# Editing a minibinder against a Pseudomonas DUF3303 protein

The target was a DUF3303 domain-containing protein from Pseudomonas.

Target sequence: MKTILKPLFAYVLLLSTLVSTGVHAQASAPGKPVAVSADNAVMLTVFLKHDQSRNLNEIRAKLTEQELFKVFPPEGVEIVSWNIAMGIGHVIVLRFPASRLREVNLAIERSAWGPFRTEFFPTYDYMDIVAAEQSKVRKTTSAK

Starting binder sequence: NDEDEEIFIRWIYRILRMLQEAERRYKAVLADGDADDNDVDVKERIYKILKLLFDALMEQYNAQ

Modelled complex:
């Protein structure tokens, strides 16, 4: 379990020289909720994929036993969207302070793993880029 | 427990790998005098998000 820590330390030392020009994040005391802001918030996309080997009743029974809707998401974690992608399963976008990533992941694992296969991906907003790219194309082609 | 620690270590390693690649790409786009502004913005955004996640994970790892 600790066999990868030496490369991790070397990488951390290298990163310290680049971070001084970028974003500054303050760590909060353990046990206090961290207020969500644009500077400390991250988004995470959570996939809860249906296990094809389980029937619907078995899935529902497991979700009730694991209390999904009681424990997930933790208090103070924003649900940006919660959709079902037919053929895949649940696609949930969460927003929360980066310092709560481990807590959020554990809540998912404790409440949803088993009836679902779970995957998580750091996520970023792209809507401003879409608007900018569309404006470029529409200016170029809409000279009428 | 041991499963929670294993999940935690896997996240640190995964975020580290993503951060290393994001840093490489961000440095490359900053060095490119002809880079599109939106491409620079996206690369910076990705780097900063991954850096925030990695720093948070390492702070928790070092505190345990």
């Amino acid at each position: 379990m600790k066999t990868i820590l030496k490369p991790l330390f070397a990488y951390v030392l290298l990163l310290s020289t680049l971070v001084s020009t970028g974003v500054h994040a303050q760590a909060s005391a353990p046990g206090k909720p961290v207020a969500v802001s644009a500077d400390n918030a991250v988004m995470l996309t959570v996939f809860l994929k249906h296990d094809q080997s389980r029937n619907l009743n078995e899935i529902r029974a497991k979700l009730t036993e694991q209390e999904l809707f009681k424990v997930f998401p933790p208090e103070g974690v924003e649900i940006v969207s919660w959709n079902i992608a037919m053929g895949i399963g649940h696609v949930i976008v969460l927003r929360f302070p980066a310092s709560r990533l481990r807590e959020v992941n554990l809540a998912i694992e404790r409440s949803a793993w088993g009836p679902f296969r779970t995957e998580f991906f750091p996520t970023y907003d792209y809507m401003d880029i879409v608007a900018a790219e569309q404006s470029k194309v529409r200016k170029t082609t809409s000279a009428k | 427990n041991d499963e929670d620690e294993e999940i935690f270590i896997r996240w640190i390693y995964r975020i580290l790998r993503m951060l290393q690649e994001a840093e490489r790409r961000y440095k490359a786009v900053l060095a490119d005098g002809d880079a599109d502004d939106n491409d620079v913005d996206v690369k910076e955004r990705i780097y900063k998000i991954l850096k925030l996640l990695f720093d948070a994970l390492m702070e928790q790892y070092n505190a345990q």

All structures and effects on binding described here were computed, and none has been tested in an experiment.

1. Think of M58R as a neutral edit for predicted binding. In the binder's second helix, M58 had rested against target L8, whereas the arginine lay against target L13. The binder shifted as well, separating its Y13 from target I4 and its L16 and L19 from target Y11. That this cost nothing noticeable suggests some play in how the binder met the target's N-terminal region. The starting design remained the current lead.

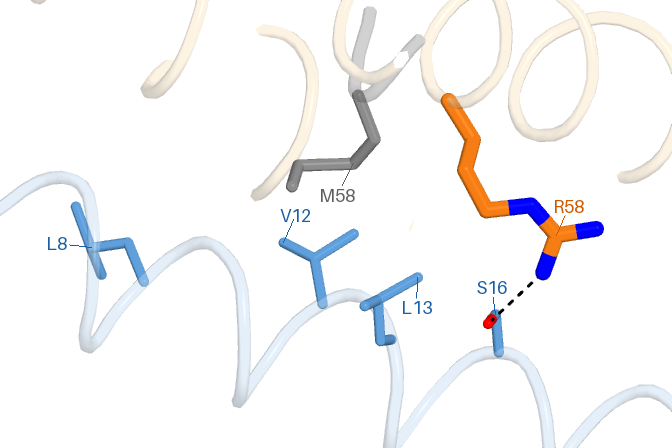
M58R with the old side chain in gray, the new one in orange, and target L8, V12, L13 and S16 in blue. Only one of the repeated predictions is pictured each time, with dashes for its possible hydrogen bonds; the discussion ignores those that don't recur across predictions.

2. Carrying E5F, the design was predicted to bind no differently from the current lead. The glutamate, near the start of the binder's first helix, had formed a salt bridge with target R102, while the phenylalanine found no lasting partner. The bridge was apparently worth little, as is often true where water competes for the charges. The edit was not kept.

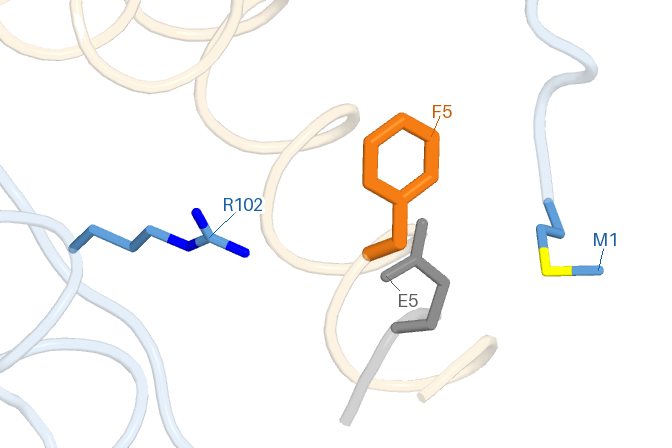
E5F shown with target M1 and R102.

3. With K27L introduced, the binder's computed affinity for the target held steady. Late in the first helix, the lysine had leaned on target L18. Leucine might seem a natural partner for another leucine, but it made no consistent contact, and binder E23 lost touch with target L18 too. Contact with that residue seemed dispensable, and the current lead stayed as it was.

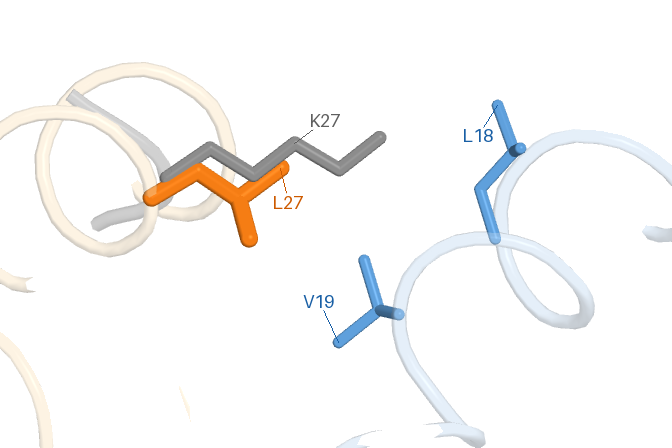
K27L alongside target L18 and V19.

4. In the model, R14P rendered the binder less sticky toward the target. Binder R14 had reached from the first helix to hydrogen-bond with the backbone of target F120, and proline offered nothing in its place. The pose moved: binder W11 picked up target L44, but binder E5, Y13 and L19 parted from target R102, I4 and Y11, respectively. Proline lacks the backbone NH that a helix relies on, so the cost could have come from a distorted helix, the missing hydrogen bond, or both. The arginine stayed.

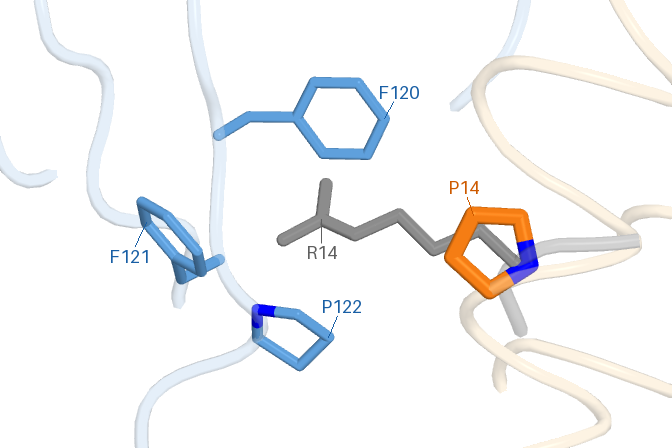
R14P with target F120, F121 and P122.

5. With E59M, the binder was predicted to hold the target just as firmly. The glutamate, late in the second helix, had touched target A27, while methionine settled against nothing. Elsewhere, binder W11 gained target L44 and binder I15 gained target P122, as binder L19 and Q20 came off target Y11 and binder L53 came off target A98. These changes may have balanced out or simply mattered little. The edit was left behind.

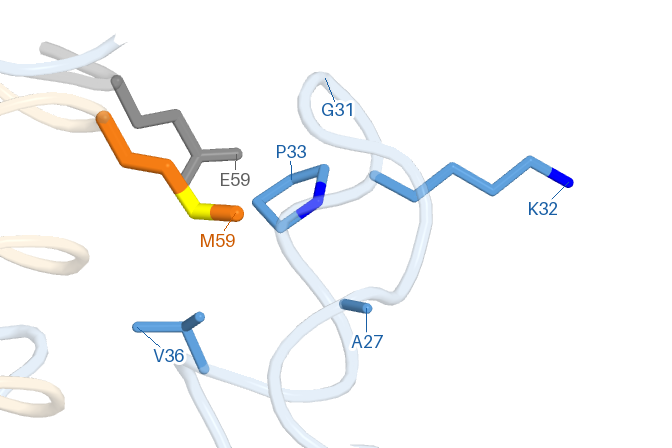
E59M with target A27, G31, K32, P33 and V36.

6. N38S amounted to a neutral edit for modeled binding. At the start of the binder's second helix, the asparagine had sat against target I129 and hydrogen-bonded to target E133. The smaller serine kept the hydrogen bond and gave up the packing, while binder L19 lost target Y11 and binder V42 lost target Y126. A small polar side chain appeared sufficient here, but it brought no advantage, so the current lead kept N38.

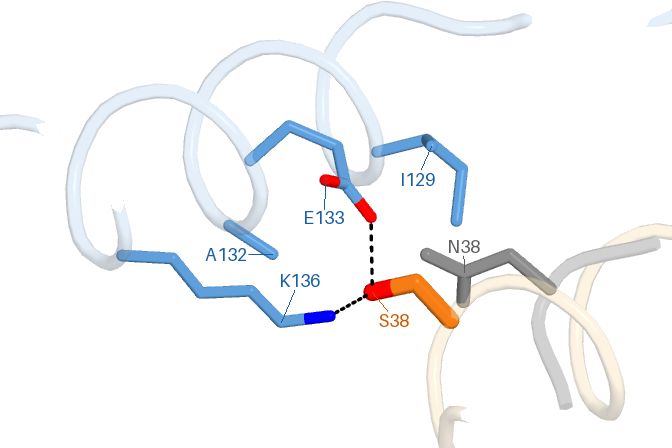
N38S beside target I129, A132, E133 and K136.

7. Carrying E59G, the design was expected to bind about as well as the current lead. Removing the side chain removed its contact with target A27. Binder Y13 gained target L8, and binder L19 slipped off target Y11. Glycine tends to loosen a helix, yet even that was tolerated near the end of this one, suggesting that the interface asked little of position 59. The edit was not adopted.

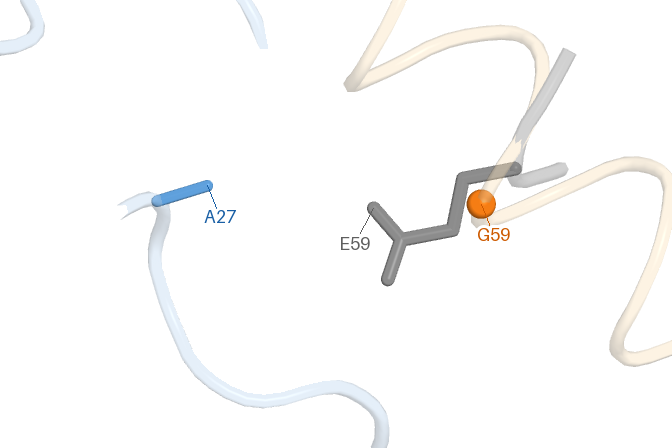
E59G and target A27.

8. With E23K introduced, predicted affinity stayed about level. In the binder's first helix, E23 had hydrogen-bonded to target Y11 and lain against target L15 and L18. Lysine maintained none of this, and as the pose shifted, binder Y13 left target I4 while binder L16 and L19 left target Y11. The lost contacts alone would not explain a neutral result, though they added to the impression that this stretch of the target was forgiving. The current lead was unchanged.

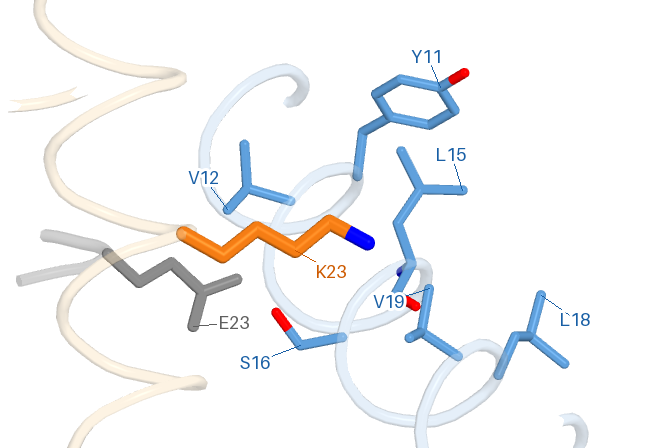
E23K with target Y11, V12, L15, S16, L18 and V19.

9. R45P made the binder less sticky toward the target, according to the prediction. From the second helix, the arginine had packed against target Y124, hydrogen-bonded to the backbone of target D125 and formed a salt bridge with target D128. Its long stem and charged tip suited that mix of aromatic and acidic surface. The proline variant could not be placed reliably on the target, so its contacts were unknown. Losing those interactions and straining the helix are both plausible causes. The edit was dropped.

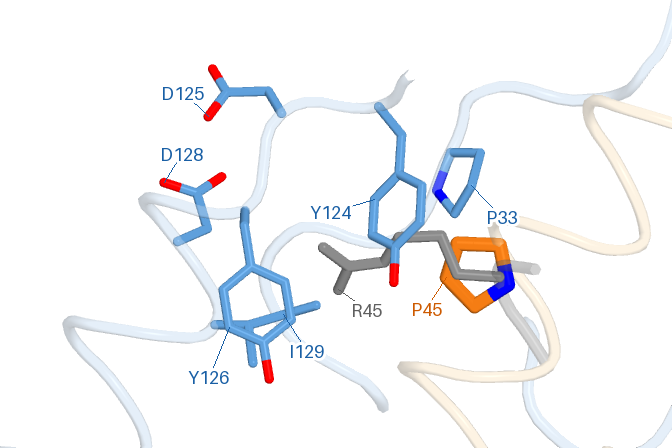
R45P with target P33, Y124, D125, Y126, D128 and I129.

10. With V42W, the binder was predicted to hold the target far less firmly. The binder's valine, in the second helix, had nestled among target Y124, Y126 and I129. With tryptophan there, no trustworthy bound arrangement emerged. A likely reading is that a spot suited to a compact hydrophobic side chain had no room for a large double ring. The current lead retained its valine.

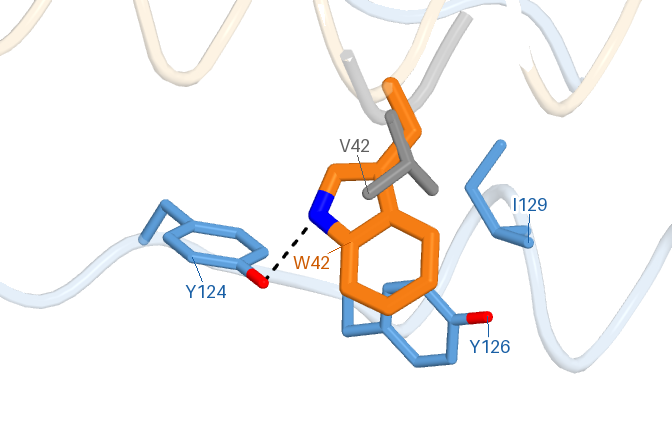
V42W with target Y124, Y126 and I129.

11. Think of K51W as a downgrade to predicted binding. Midway along the binder's second helix, the lysine had lain against target L15 and V19. Tryptophan instead met target L14, K32 and P33 in a shifted pose. Binder L16 gained target A10, binder L52 gained target V42, and binder D55 formed a salt bridge with target K32. Meanwhile, binder L19 and Q20 lost their packing on target Y11, and binder K27 left target L18. The bulky ring may have forced a poorer overall fit despite the new contacts, and it was not kept.

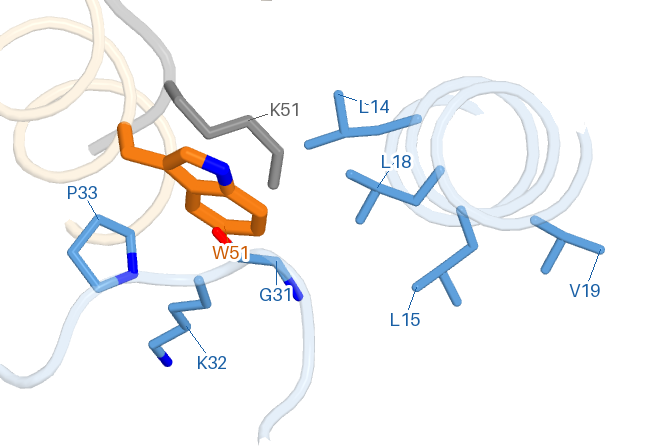
K51W with target L14, L15, L18, V19, G31, K32 and P33.

12. Carrying E59L, the binder was modeled as neither stronger nor weaker than the current lead. The leucine gave up glutamate's contact with target A27 and found no replacement. Methionine, glycine and leucine had now all behaved alike, so neither charge nor size seemed to count for much at this spot on the second helix. E59 remained in place.

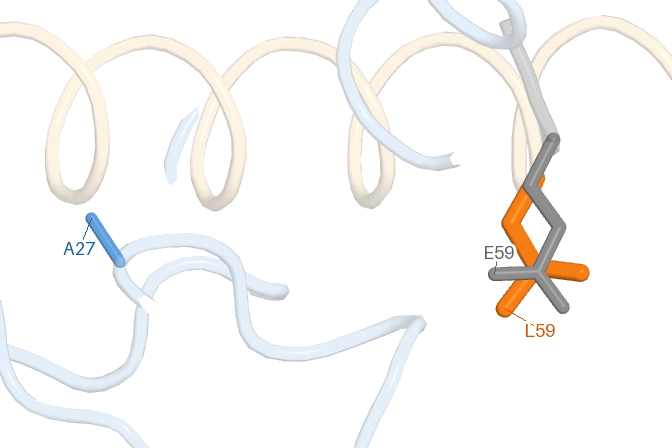
E59L and target A27.

13. With V42F introduced, computed affinity fell sharply. Valine's fit against target Y124, Y126 and I129 gave way to a complex too uncertain to read contacts from. Phenylalanine is smaller than tryptophan but still much larger than valine, and the two results together pointed to a size limit at binder position 42. Having aromatic neighbors on the target was not enough to make a ring welcome, and the edit was discarded.

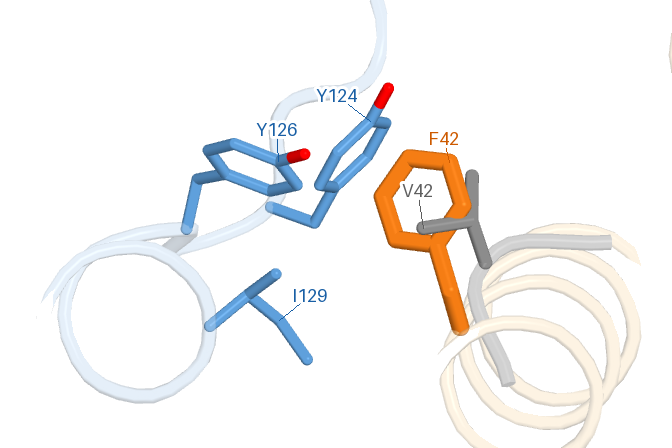
V42F with target Y124, Y126 and I129.

14. In the prediction, K48V left the binder no more or less sticky toward the target. Neither the lysine nor the valine made a persistent contact from this position in the second helix. With no interaction to lose and none gained, removing the positive charge presumably went unnoticed by the target. The starting design was still the current lead.

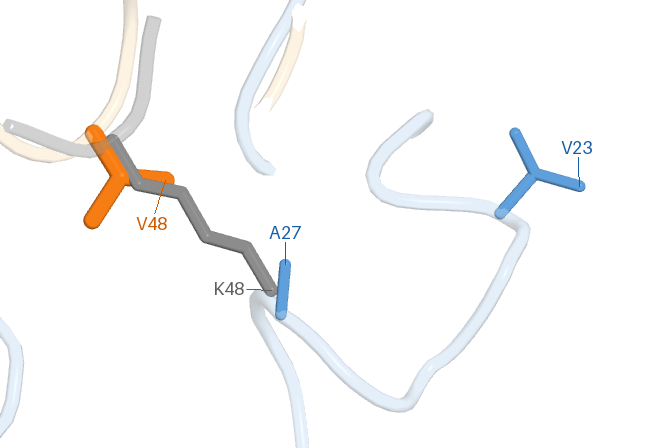
K48V shown with target V23 and A27.

15. With I46E, the binder was predicted to hold the target far more firmly. The isoleucine, in the second helix, had simply packed against target Y124. Glutamate preserved that packing and added a hydrogen bond to the same residue. Tyrosine carries a polar hydroxyl on a largely nonpolar ring, which may be why a short hydrocarbon stem ending in a hydrogen-bond acceptor suited it better than a purely greasy side chain. Binder R14 also gained target F121, while binder V42 lost target Y124. The I46E variant became the current lead.

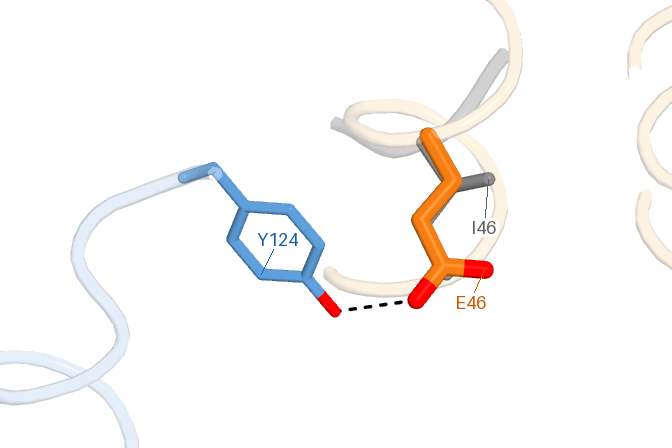
I46E beside target Y124.

16. W11L, made on top of I46E, was a large upgrade to predicted binding. In the binder's first helix, tryptophan had pressed against target L101, N105 and F120. Leucine kept those partners and added target R102. Nearby, binder R14 now packed against target F120 instead of F121, and binder I15 reached target L101. Binder E5 lost its salt bridge to target R102, and binder D41 came off target I129. The smaller side chain probably let the helix seat more snugly on this partly hydrophobic patch. I46E/W11L became the current lead.

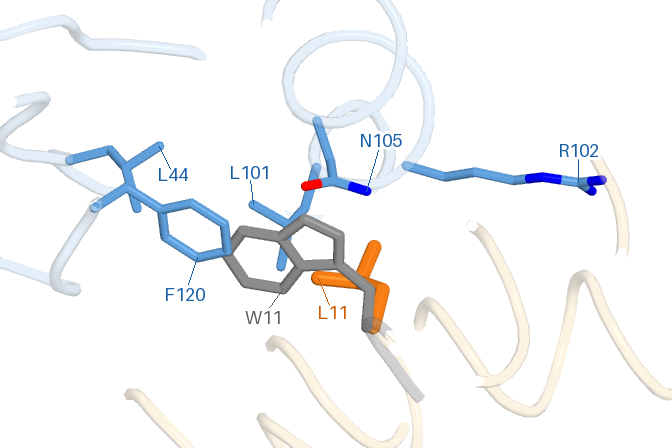
W11L with target L44, L101, R102, N105 and F120.

17. Carrying K48E, the design was expected to bind much like the current lead. Glutamate, like the lysine before it, had no regular partner on the target. Both removing and reversing the charge at this second-helix position had now made little difference, consistent with a side chain outside the working interface. The edit was not carried forward.

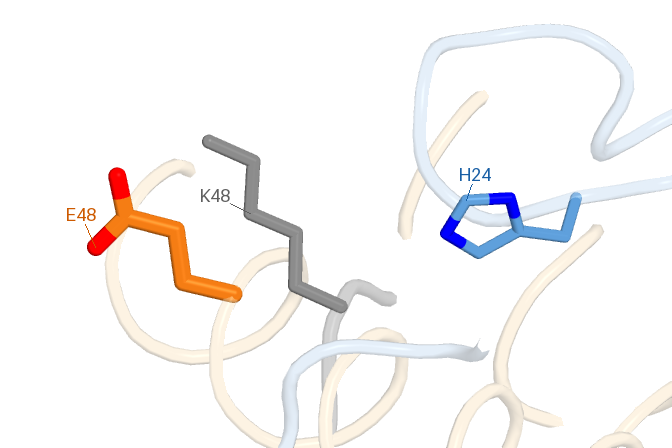
K48E shown with target H24.

18. With I49L introduced, modeled affinity held steady. The isoleucine in the binder's second helix had touched target Y124, and leucine extended that contact to target V42 and P122. The binder's own V42 also picked up target Y126. The added contacts brought no clear gain, perhaps because two hydrophobic side chains of the same size filled the space about equally well. The current lead kept I49.

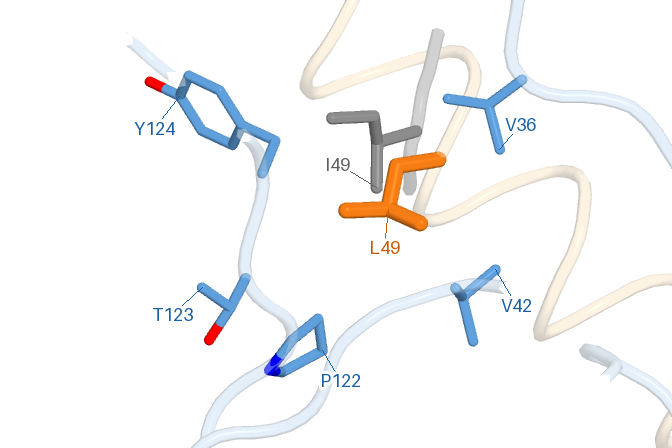
I49L with target V36, V42, P122, T123 and Y124.

The best design overall was W11L/I46E, which had a confidently modeled interface and was predicted to bind far better than the starting design.

Final binder sequence: NDEDEEIFIRLIYRILRMLQEAERRYKAVLADGDADDNDVDVKEREYKILKLLFDALMEQYNAQ

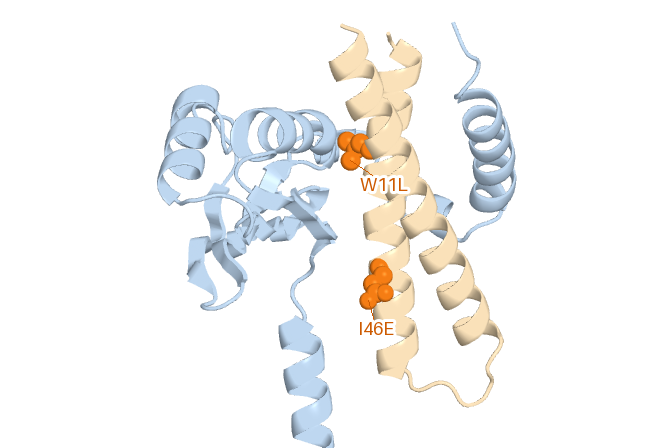
The whole final complex, with the target in pale blue, the binder in pale orange, and the W11L and I46E side chains as orange spheres.

The predictions favored a binder that fitted two parts of this target closely. One was the patch around target L101, R102, N105 and F120, where binder position 11 did much better with a medium-sized aliphatic leucine than with tryptophan. Binder I15 added hydrophobic packing there, and binder R14 supplied a hydrogen bond to the target's backbone.

The other was the region from target Y124 to I129. Here the models favored a glutamate at binder position 46 that could both pack against the tyrosine and hydrogen-bond to it, a compact valine at 42, and an arginine at 45 reaching target D125 and D128. Either isoleucine or leucine served at binder position 49, and either asparagine or serine at 38. Binder L50, L53 and F54 provided further hydrophobic contact, though no step tested their importance.

The edits tried at binder positions 5, 23, 27, 48, 58 and 59 made little predicted difference. What the predictions argued against was proline at the binder's helical positions 14 and 45, aromatic rings at 42, and tryptophan at 11 or 51.